# A nanobody against corrinoid methyltransferase

Target, corrinoid methyltransferase: MSKKILEQLTEAVSNGNDDLTKELVSQGIEAGLTPTEIINGMSPGAREAGRKFATGEYFLPELMMAGEAMNAGVQILIPYMTGDASPKSIGKVVIGSVEGDVHDIGKNIIAALLRADGFEVIDLGVDVPADTFIEAVKKEQPEILGLGSYMSTTLKGIEDTMDLLVKESLRDKVKVLMGGVAVFPQYVQRIGGDGYAEDADGAIREAKRLIGGE

Starting nanobody (numbered sequentially, not by an antibody scheme): QVQLQESGGGLVQPGGSLRLSCAASGDLSIANFVGWYRQAPGHQRELVAVKLSGGFTIYTESVKGRFTISRDNARKMVYLQMNSLKPEDTAVYYCNAVRFLSRRSYKDFNAYWGQGTQVTVSS

Backbone model:
Amino acid sequence: MSKKILEQLTEAVSNGNDDLTKELVSQGIEAGLTPTEIINGMSPGAREAGRKFATGEYFLPELMMAGEAMNAGVQILIPYMTGDASPKSIGKVVIGSVEGDVHDIGKNIIAALLRADGFEVIDLGVDVPADTFIEAVKKEQPEILGLGSYMSTTLKGIEDTMDLLVKESLRDKVKVLMGGVAVFPQYVQRIGGDGYAEDADGAIREAKRLIGGE
Amino acid sequence: QVQLQESGGGLVQPGGSLRLSCAASGDLSIANFVGWYRQAPGHQRELVAVKLSGGFTIYTESVKGRFTISRDNARKMVYLQMNSLKPEDTAVYYCNAVRFLSRRSYKDFNAYWGQGTQVTVSS
Repeated sequence: MSKKILEQLTEAVSNGNDDLTKELVSQGIEAGLTPTEIINGMSPGAREAGRKFATGEYFLPELMMAGEAMNAGVQILIPYMTGDASPKSIGKVVIGSVEGDVHDIGKNIIAALLRADGFEVIDLGVDVPADTFIEAVKKEQPEILGLGSYMSTTLKGIEDTMDLLVKESLRDKVKVLMGGVAVFPQYVQRIGGDGYAEDADGAIREAKRLIGGE
Repeated sequence: QVQLQESGGGLVQPGGSLRLSCAASGDLSIANFVGWYRQAPGHQRELVAVKLSGGFTIYTESVKGRFTISRDNARKMVYLQMNSLKPEDTAVYYCNAVRFLSRRSYKDFNAYWGQGTQVTVSS
């Protein structure tokens, strides 16, 4: 019974079926499966979608739909999570577009690719205030905080988040990866970010560098 | 509706360059993604490059640093600049465009394909 739910979760995520994924997550909780076990059932589906994207069997929308299906399941699990990471991920990433910024397509592509590569992703969405990023860092204890800014007028959201990380004595507990069309390398260096991503492939490479160097 | 036609393929020696062009008959600016795929004899079609209208690009690993995708919505063109060509790049190359039918969901999209152009890298 529990193994059947986990196998169905893998298939639902791989097929980008967000409604079925949500239903199966709820069934798993009712059956006594832990959030870690349920995430481990979904992750192979995201990896399979990544493989199909690499071979051209999936277009980018299908990969994004698989990422959305897994994200829908993760959102149901968030209230049940203790903050301890699953051993079946290569690292945990909290990601979001900063306050005032509502661009989501680029962030969603990066999230889908990170999940396909085996990262655990907590997606805070768009227009995310600095204090919301801080609360997520405290609760989830991610290896990486991903900050997206897609307009020059929203770069302040990155700066406010960095300032709050320092004020809360969290700056040394998380690696900060910055991206989006408004972000450039000299800016990241100036404000003390740990990594910069100019494109989606760069974001994945930098995420691996930031966790894999230790 | 968008119709796509590739050109610029041909025979080239290893280490050479080609520039593929893809002409669109409709408004290319409505495409959320444009891309290039390739298929060698006896192989599945594979992704080469995808470009988001907002600037993001994705390349398959084997072409990174050698190939560059670009788009010109005003001229209704998608390009693939291919440098440092290898025999393994021999394939039919297909231009692709994808349009989402909803801003809030990826479930509904149209995909448009060209007919393909042959690239042969002589050994």

All structures and binding effects here came from calculation, not from experiment.

## CDR2 and CDR3 contacts

The first variant was L52V + F56R + V98A. In the binder's CDR2, Leu52 lay against target Ile105 and Ile109, and Phe56 against target Gly106, Ile110, Asp199 and Ala200. In CDR3, Val98 touched target Pro61. Predicted affinity was far lower, so the starting design remained the incumbent, the best so far. No reliable pose emerged. Arginine may have suited Phe56's largely nonpolar site poorly, while the other edits removed hydrophobic bulk.

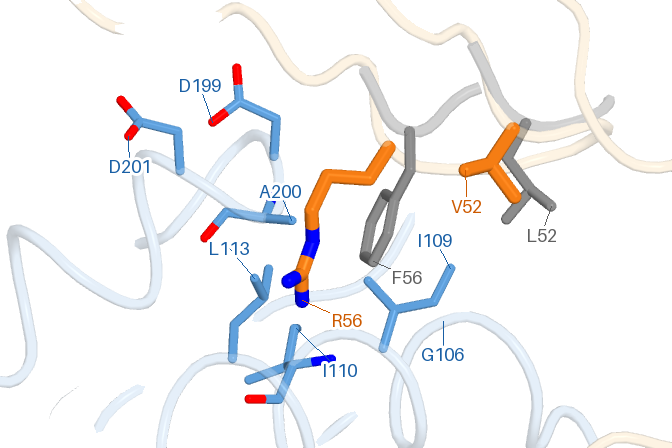
F56R and L52V are overlaid on the incumbent's pose near target Ile109, Ile110 and Asp199, with old side chains gray, new ones orange and target residues blue. The close-ups each come from a single predicted structure, whose polar contacts are dashed; a bond that most other predictions lack is treated as absent in the text.

In V50L + K107H + F109V, binder Val50 had grazed target Leu60, Lys107 had formed a salt bridge with target Asp18 and leaned on Met65, and Phe109 had covered target Phe59, Pro61 and Glu62. The calculation strongly disfavored the variant and could not place it confidently. Histidine, shorter and mostly neutral, probably could not sustain the salt bridge, and valine offered less surface than phenylalanine.

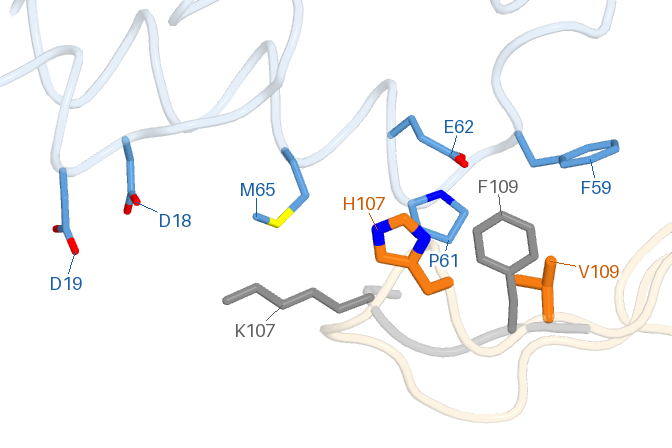
F109V and K107H are shown with target Asp18, Phe59, Pro61 and Met65.

F33M + F56L + N96D changed Phe56 again, along with CDR1's Phe33, which rested on target Leu60 and Pro61, and CDR3's Asn96, which skimmed target Phe59. It was predicted to bind much worse than the incumbent. Its contacts were unresolved, but losing both rings or adding a charge beside a nonpolar patch could have been responsible.

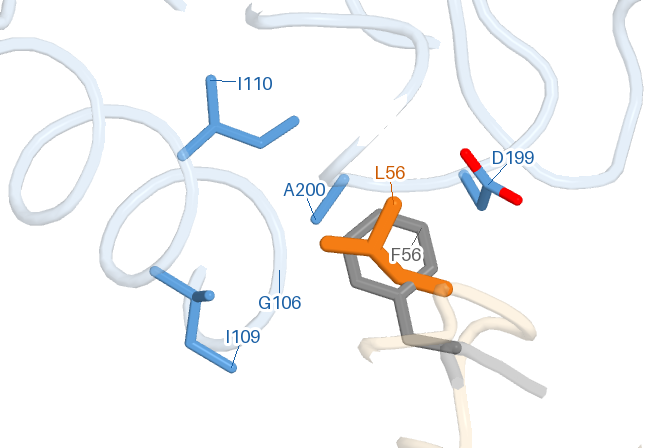
F56L appears among target Gly106, Ile109, Ile110 and Ala200.

## Around target Pro61 and Met65

F33W + V98I + Y106S replaced binder Phe33 and Val98, both against target Pro61, and CDR3's Tyr106, which lay along Met64, Met65 and Glu68 of a target helix. The set was predicted to be very harmful and gave no dependable structure. Serine likely left that helix uncovered, and tryptophan may have crowded its site.

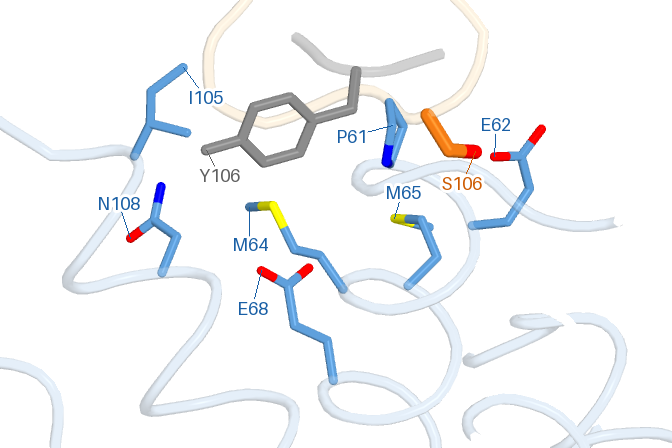
Y106S is drawn beside target Met64, Met65 and Glu68.

N96G + V98T + Y106F stayed within CDR3, at residues near target Phe59, Pro61 and Met65, respectively. Predicted affinity fell far below the incumbent's, and the pose was uncertain. Glycine could have loosened the loop, threonine put a polar group at a nonpolar contact, and phenylalanine lacked the tyrosine hydroxyl. Any of these might have mattered.

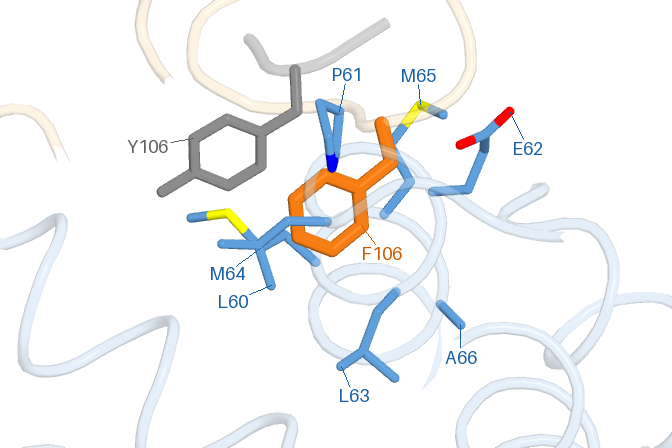
Y106F is superimposed on the incumbent's pose by target Pro61, Met64 and Met65.

G54A + K107T altered CDR2's Gly54, just within reach of target Val181, and the lysine that paired with target Asp18. This variant was predicted to bind worse. No trustworthy contacts were obtained. Loss of the positive charge was a plausible cause, although alanine might also have strained the CDR2 turn.

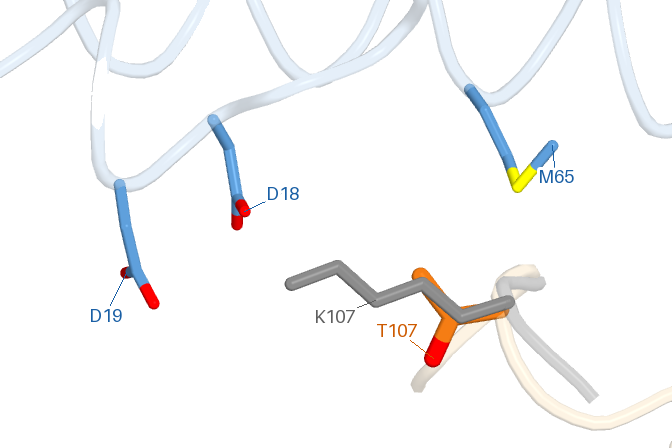
K107T is seen with target Asp18, Asp19 and Met65.

## The aromatic side chains of the loops

F56N + F100L + Y106L removed the binder rings that met target Ile110, Pro61 and Met64, respectively. It was heavily disfavored by the calculation, which found no convincing pose. The smaller side chains probably gave up packing in both CDR2 and CDR3, with asparagine also bringing polarity to a mostly hydrophobic site.

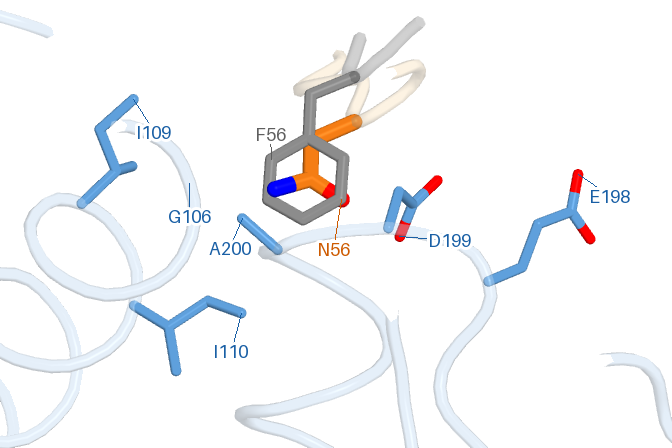
F56N is shown near target Ile109, Ile110, Asp199 and Ala200.

With F33R + F56L, the edits fell on the phenylalanine over target Leu60 and Pro61 and the one by target Ile110 and Ala200. Predicted affinity was much lower, and the binder's placement was unclear. Burying arginine against leucine and proline would likely be costly, though a contribution from F56L could not be excluded.

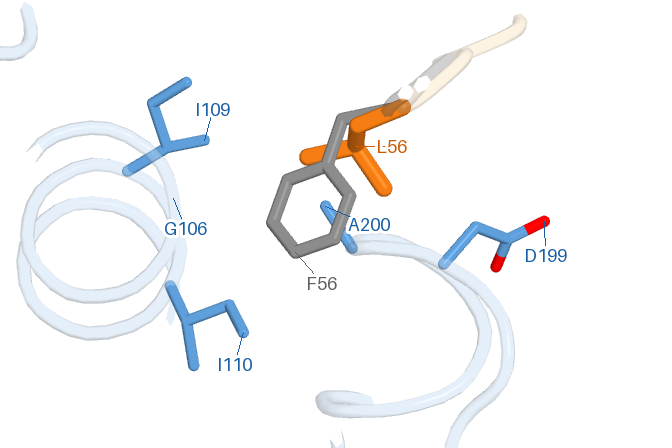
F56L is laid onto the incumbent's pose beside target Gly106, Ile110 and Ala200.

F100L + Y106T + F109P exchanged the CDR3 aromatics that together covered the target stretch from Phe59 to Glu68. The combination was predicted to be severely harmful. Without a reliable model the cause could only be inferred: much contact surface was removed, and proline may have distorted the loop's backbone.

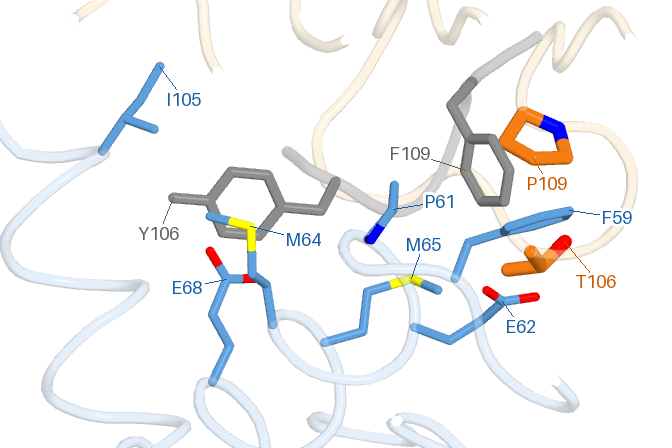
Y106T and F109P are overlaid on the incumbent's pose with target Phe59, Pro61, Met65 and Glu68.

T57S + F100L + F109M involved CDR2's Thr57, which lightly touched target Asp199, Ala200 and Asp201, and the CDR3 phenylalanines on target Pro61. Predicted affinity was lower than the incumbent's, and no pose was well supported. Leucine and methionine kept the hydrophobic character but perhaps could not match a flat ring lying on proline.

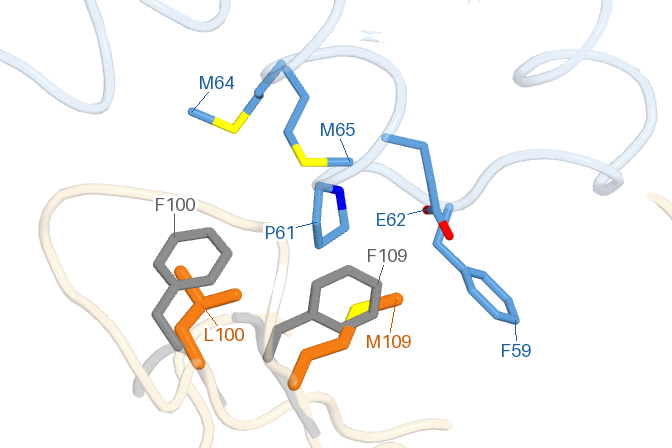
F109M and F100L appear with target Phe59, Pro61 and Glu62.

F33V + Y106F + F109A changed the binder's rings on either side of target Pro61, plus the tyrosine beside target Glu68. It was predicted to bind far worse, leaving the starting design as the incumbent. The new contacts could not be assigned. Valine and alanine probably left gaps, and the effect of the missing hydroxyl could not be separated from theirs.

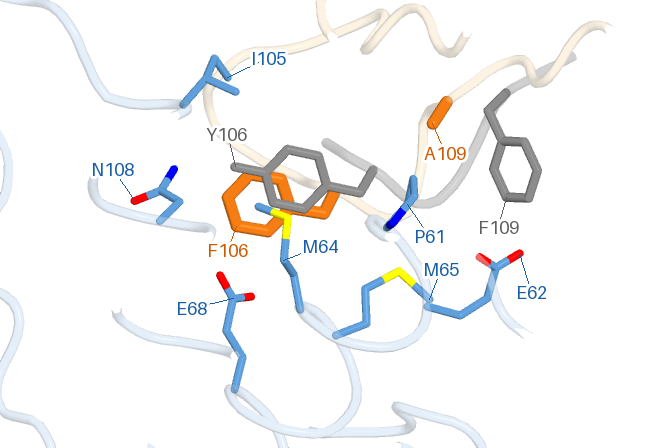
Y106F and F109A are drawn with target Pro61, Glu62, Met65 and Glu68.

## The target's Asp199 loop and Phe59–Glu68 stretch

T57N + V98I edited the threonine at the edge of target Asp199 to Asp201 and the valine on target Pro61. Predicted affinity was higher, and this variant became the incumbent. Binder Asn57 kept the same marginal contacts, while Ile98 settled against target Phe59. Isoleucine's extra carbon may have improved the packing, though neither edit was tested alone. The earlier loss with F33W + V98I + Y106S thus probably owed more to the other edits.

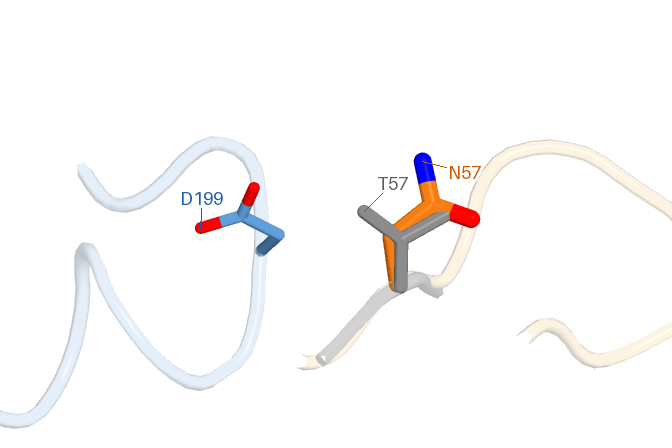
T57N is shown next to target Asp199.

F33L + Y106T was built on the new incumbent, where Phe33 still met target Leu60 and Pro61. Binder Tyr106 lay over target Pro61, Met64, Met65 and Glu68 and hydrogen-bonded to that glutamate. The calculation disfavored the pair by a wide margin and gave no credible pose. Threonine was probably too short to reproduce either role of the tyrosine, and leucine may have fitted less closely than the ring.

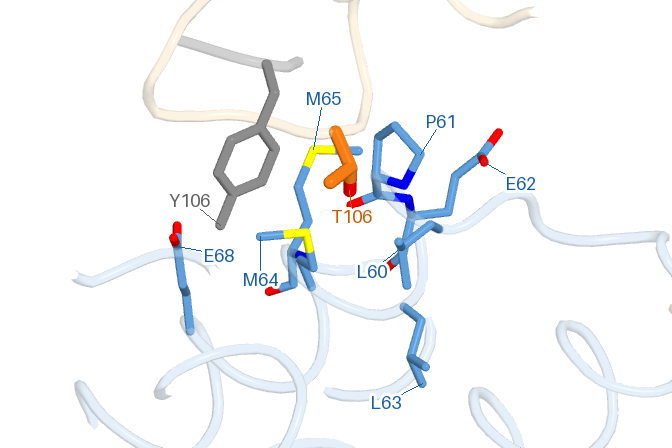
Y106T is placed on the incumbent's pose near target Pro61, Met64, Met65 and Glu68.

In N57V + K107S, the asparagine had only brushed target Asp199 to Asp201, whereas the lysine had engaged target Asp18 and Met65. These edits were predicted to be highly harmful, and the arrangement of the complex was left in doubt. As with the other Lys107 replacements, a lost salt bridge was a likely factor. Valine may also have been a poor neighbor for the aspartates.

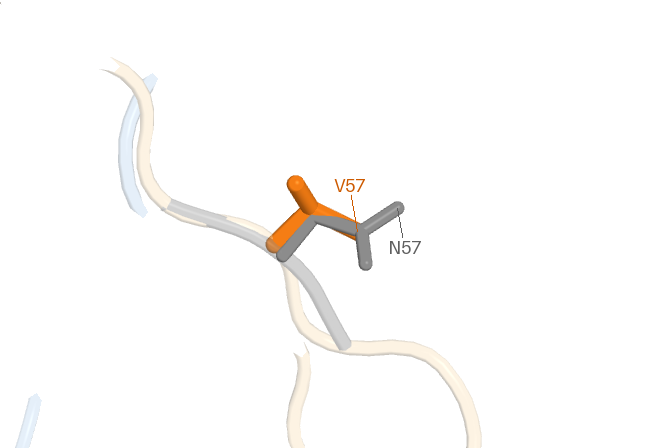
N57V is shown with no target residue close enough to be drawn.

L52T + F56M + N57T reworked CDR2. In the incumbent, Leu52 touched target Ile109, Phe56 sat on target Gly106 and Ala200, and Asn57 remained peripheral. The variant was predicted to bind better and became the incumbent, carrying V98I with it. Binder Thr52 made only glancing contact with target Leu60 and Ile109. Met56 kept the ring's partners and also reached target Ile109 and Ile110, while the restored Thr57 hydrogen-bonded to target Asp199. Flexible methionine may have followed the helix surface more closely, but the gain could be assigned only to the set.

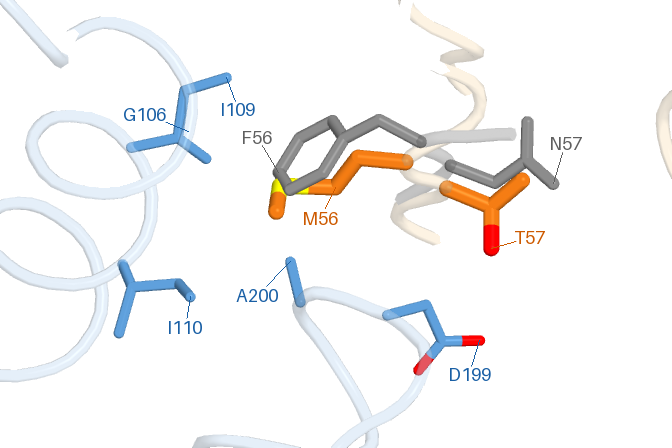
F56M and N57T appear with target Gly106, Ile109, Ile110, Asp199 and Ala200.

T57H + A111F enlarged the threonine bonded to target Asp199 and the CDR3 alanine against target Phe59. Predicted affinity was far lower, and the incumbent stood. Binder His57 still hydrogen-bonded to target Asp199 and now pressed against it, and Phe111 met target Phe59. Elsewhere, binder Tyr37 lost its contact with target Gly56, Tyr106 its hydrogen bond to target Glu68, and Phe109 its contact with target Phe59. The added bulk may have displaced the surrounding interface.

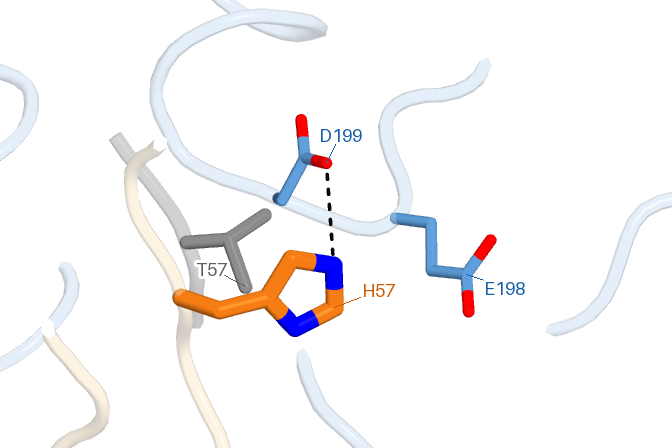
T57H is drawn beside target Glu198 and Asp199.

## The whole interface

The best design overall carried L52T + F56M + V98I: QVQLQESGGGLVQPGGSLRLSCAASGDLSIANFVGWYRQAPGHQRELVAVKTSGGMTIYTESVKGRFTISRDNARKMVYLQMNSLKPEDTAVYYCNAIRFLSRRSYKDFNAYWGQGTQVTVSS

It was predicted to bind far better than the starting nanobody, with moderate confidence in the modelled interface.

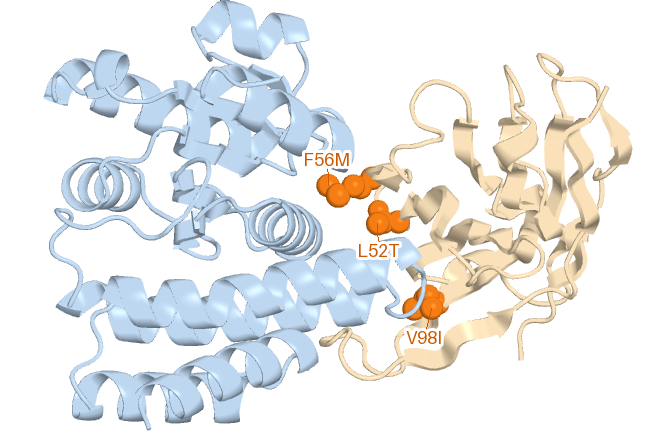
The whole final complex is shown with the target pale blue, the binder pale orange and the side chains that differ from the start as orange spheres.

## What the target wants from a binder

The predictions favored aromatic cover over the target's Phe59 to Glu68 stretch, supplied by binder Phe33, Tyr106 and Phe109. Binder Ile98 and the small Ala111 surrounded target Phe59 together with framework Tyr37 and Trp113, while Leu47, Val50 and Ile58 gave hydrophobic contact to target Phe53. At target Ile109 and Ile110, the favored combination was a flexible, nonpolar Met56 with a small Thr52.

The target's acidic residues were met by positive charges and hydrogen-bond donors. Binder Lys107 paired with target Asp18 and Glu68, and Lys64 with target Asp201. Binder Tyr106 bonded to target Glu68, and Thr57 to target Asp199, although asparagine also appeared at position 57 in a favored variant.

The calculation disfavored every variant that replaced binder Phe33, Tyr106, Lys107 or Phe109. The same held for Phe100, although it was not among the final contacts, and for enlarging positions 57 and 111 together. Because edits always came in groups, these preferences were inferred from combinations. Overall, the predictions favored keeping the CDR1 and CDR3 rings and the salt bridges while making modest changes to the packing around them.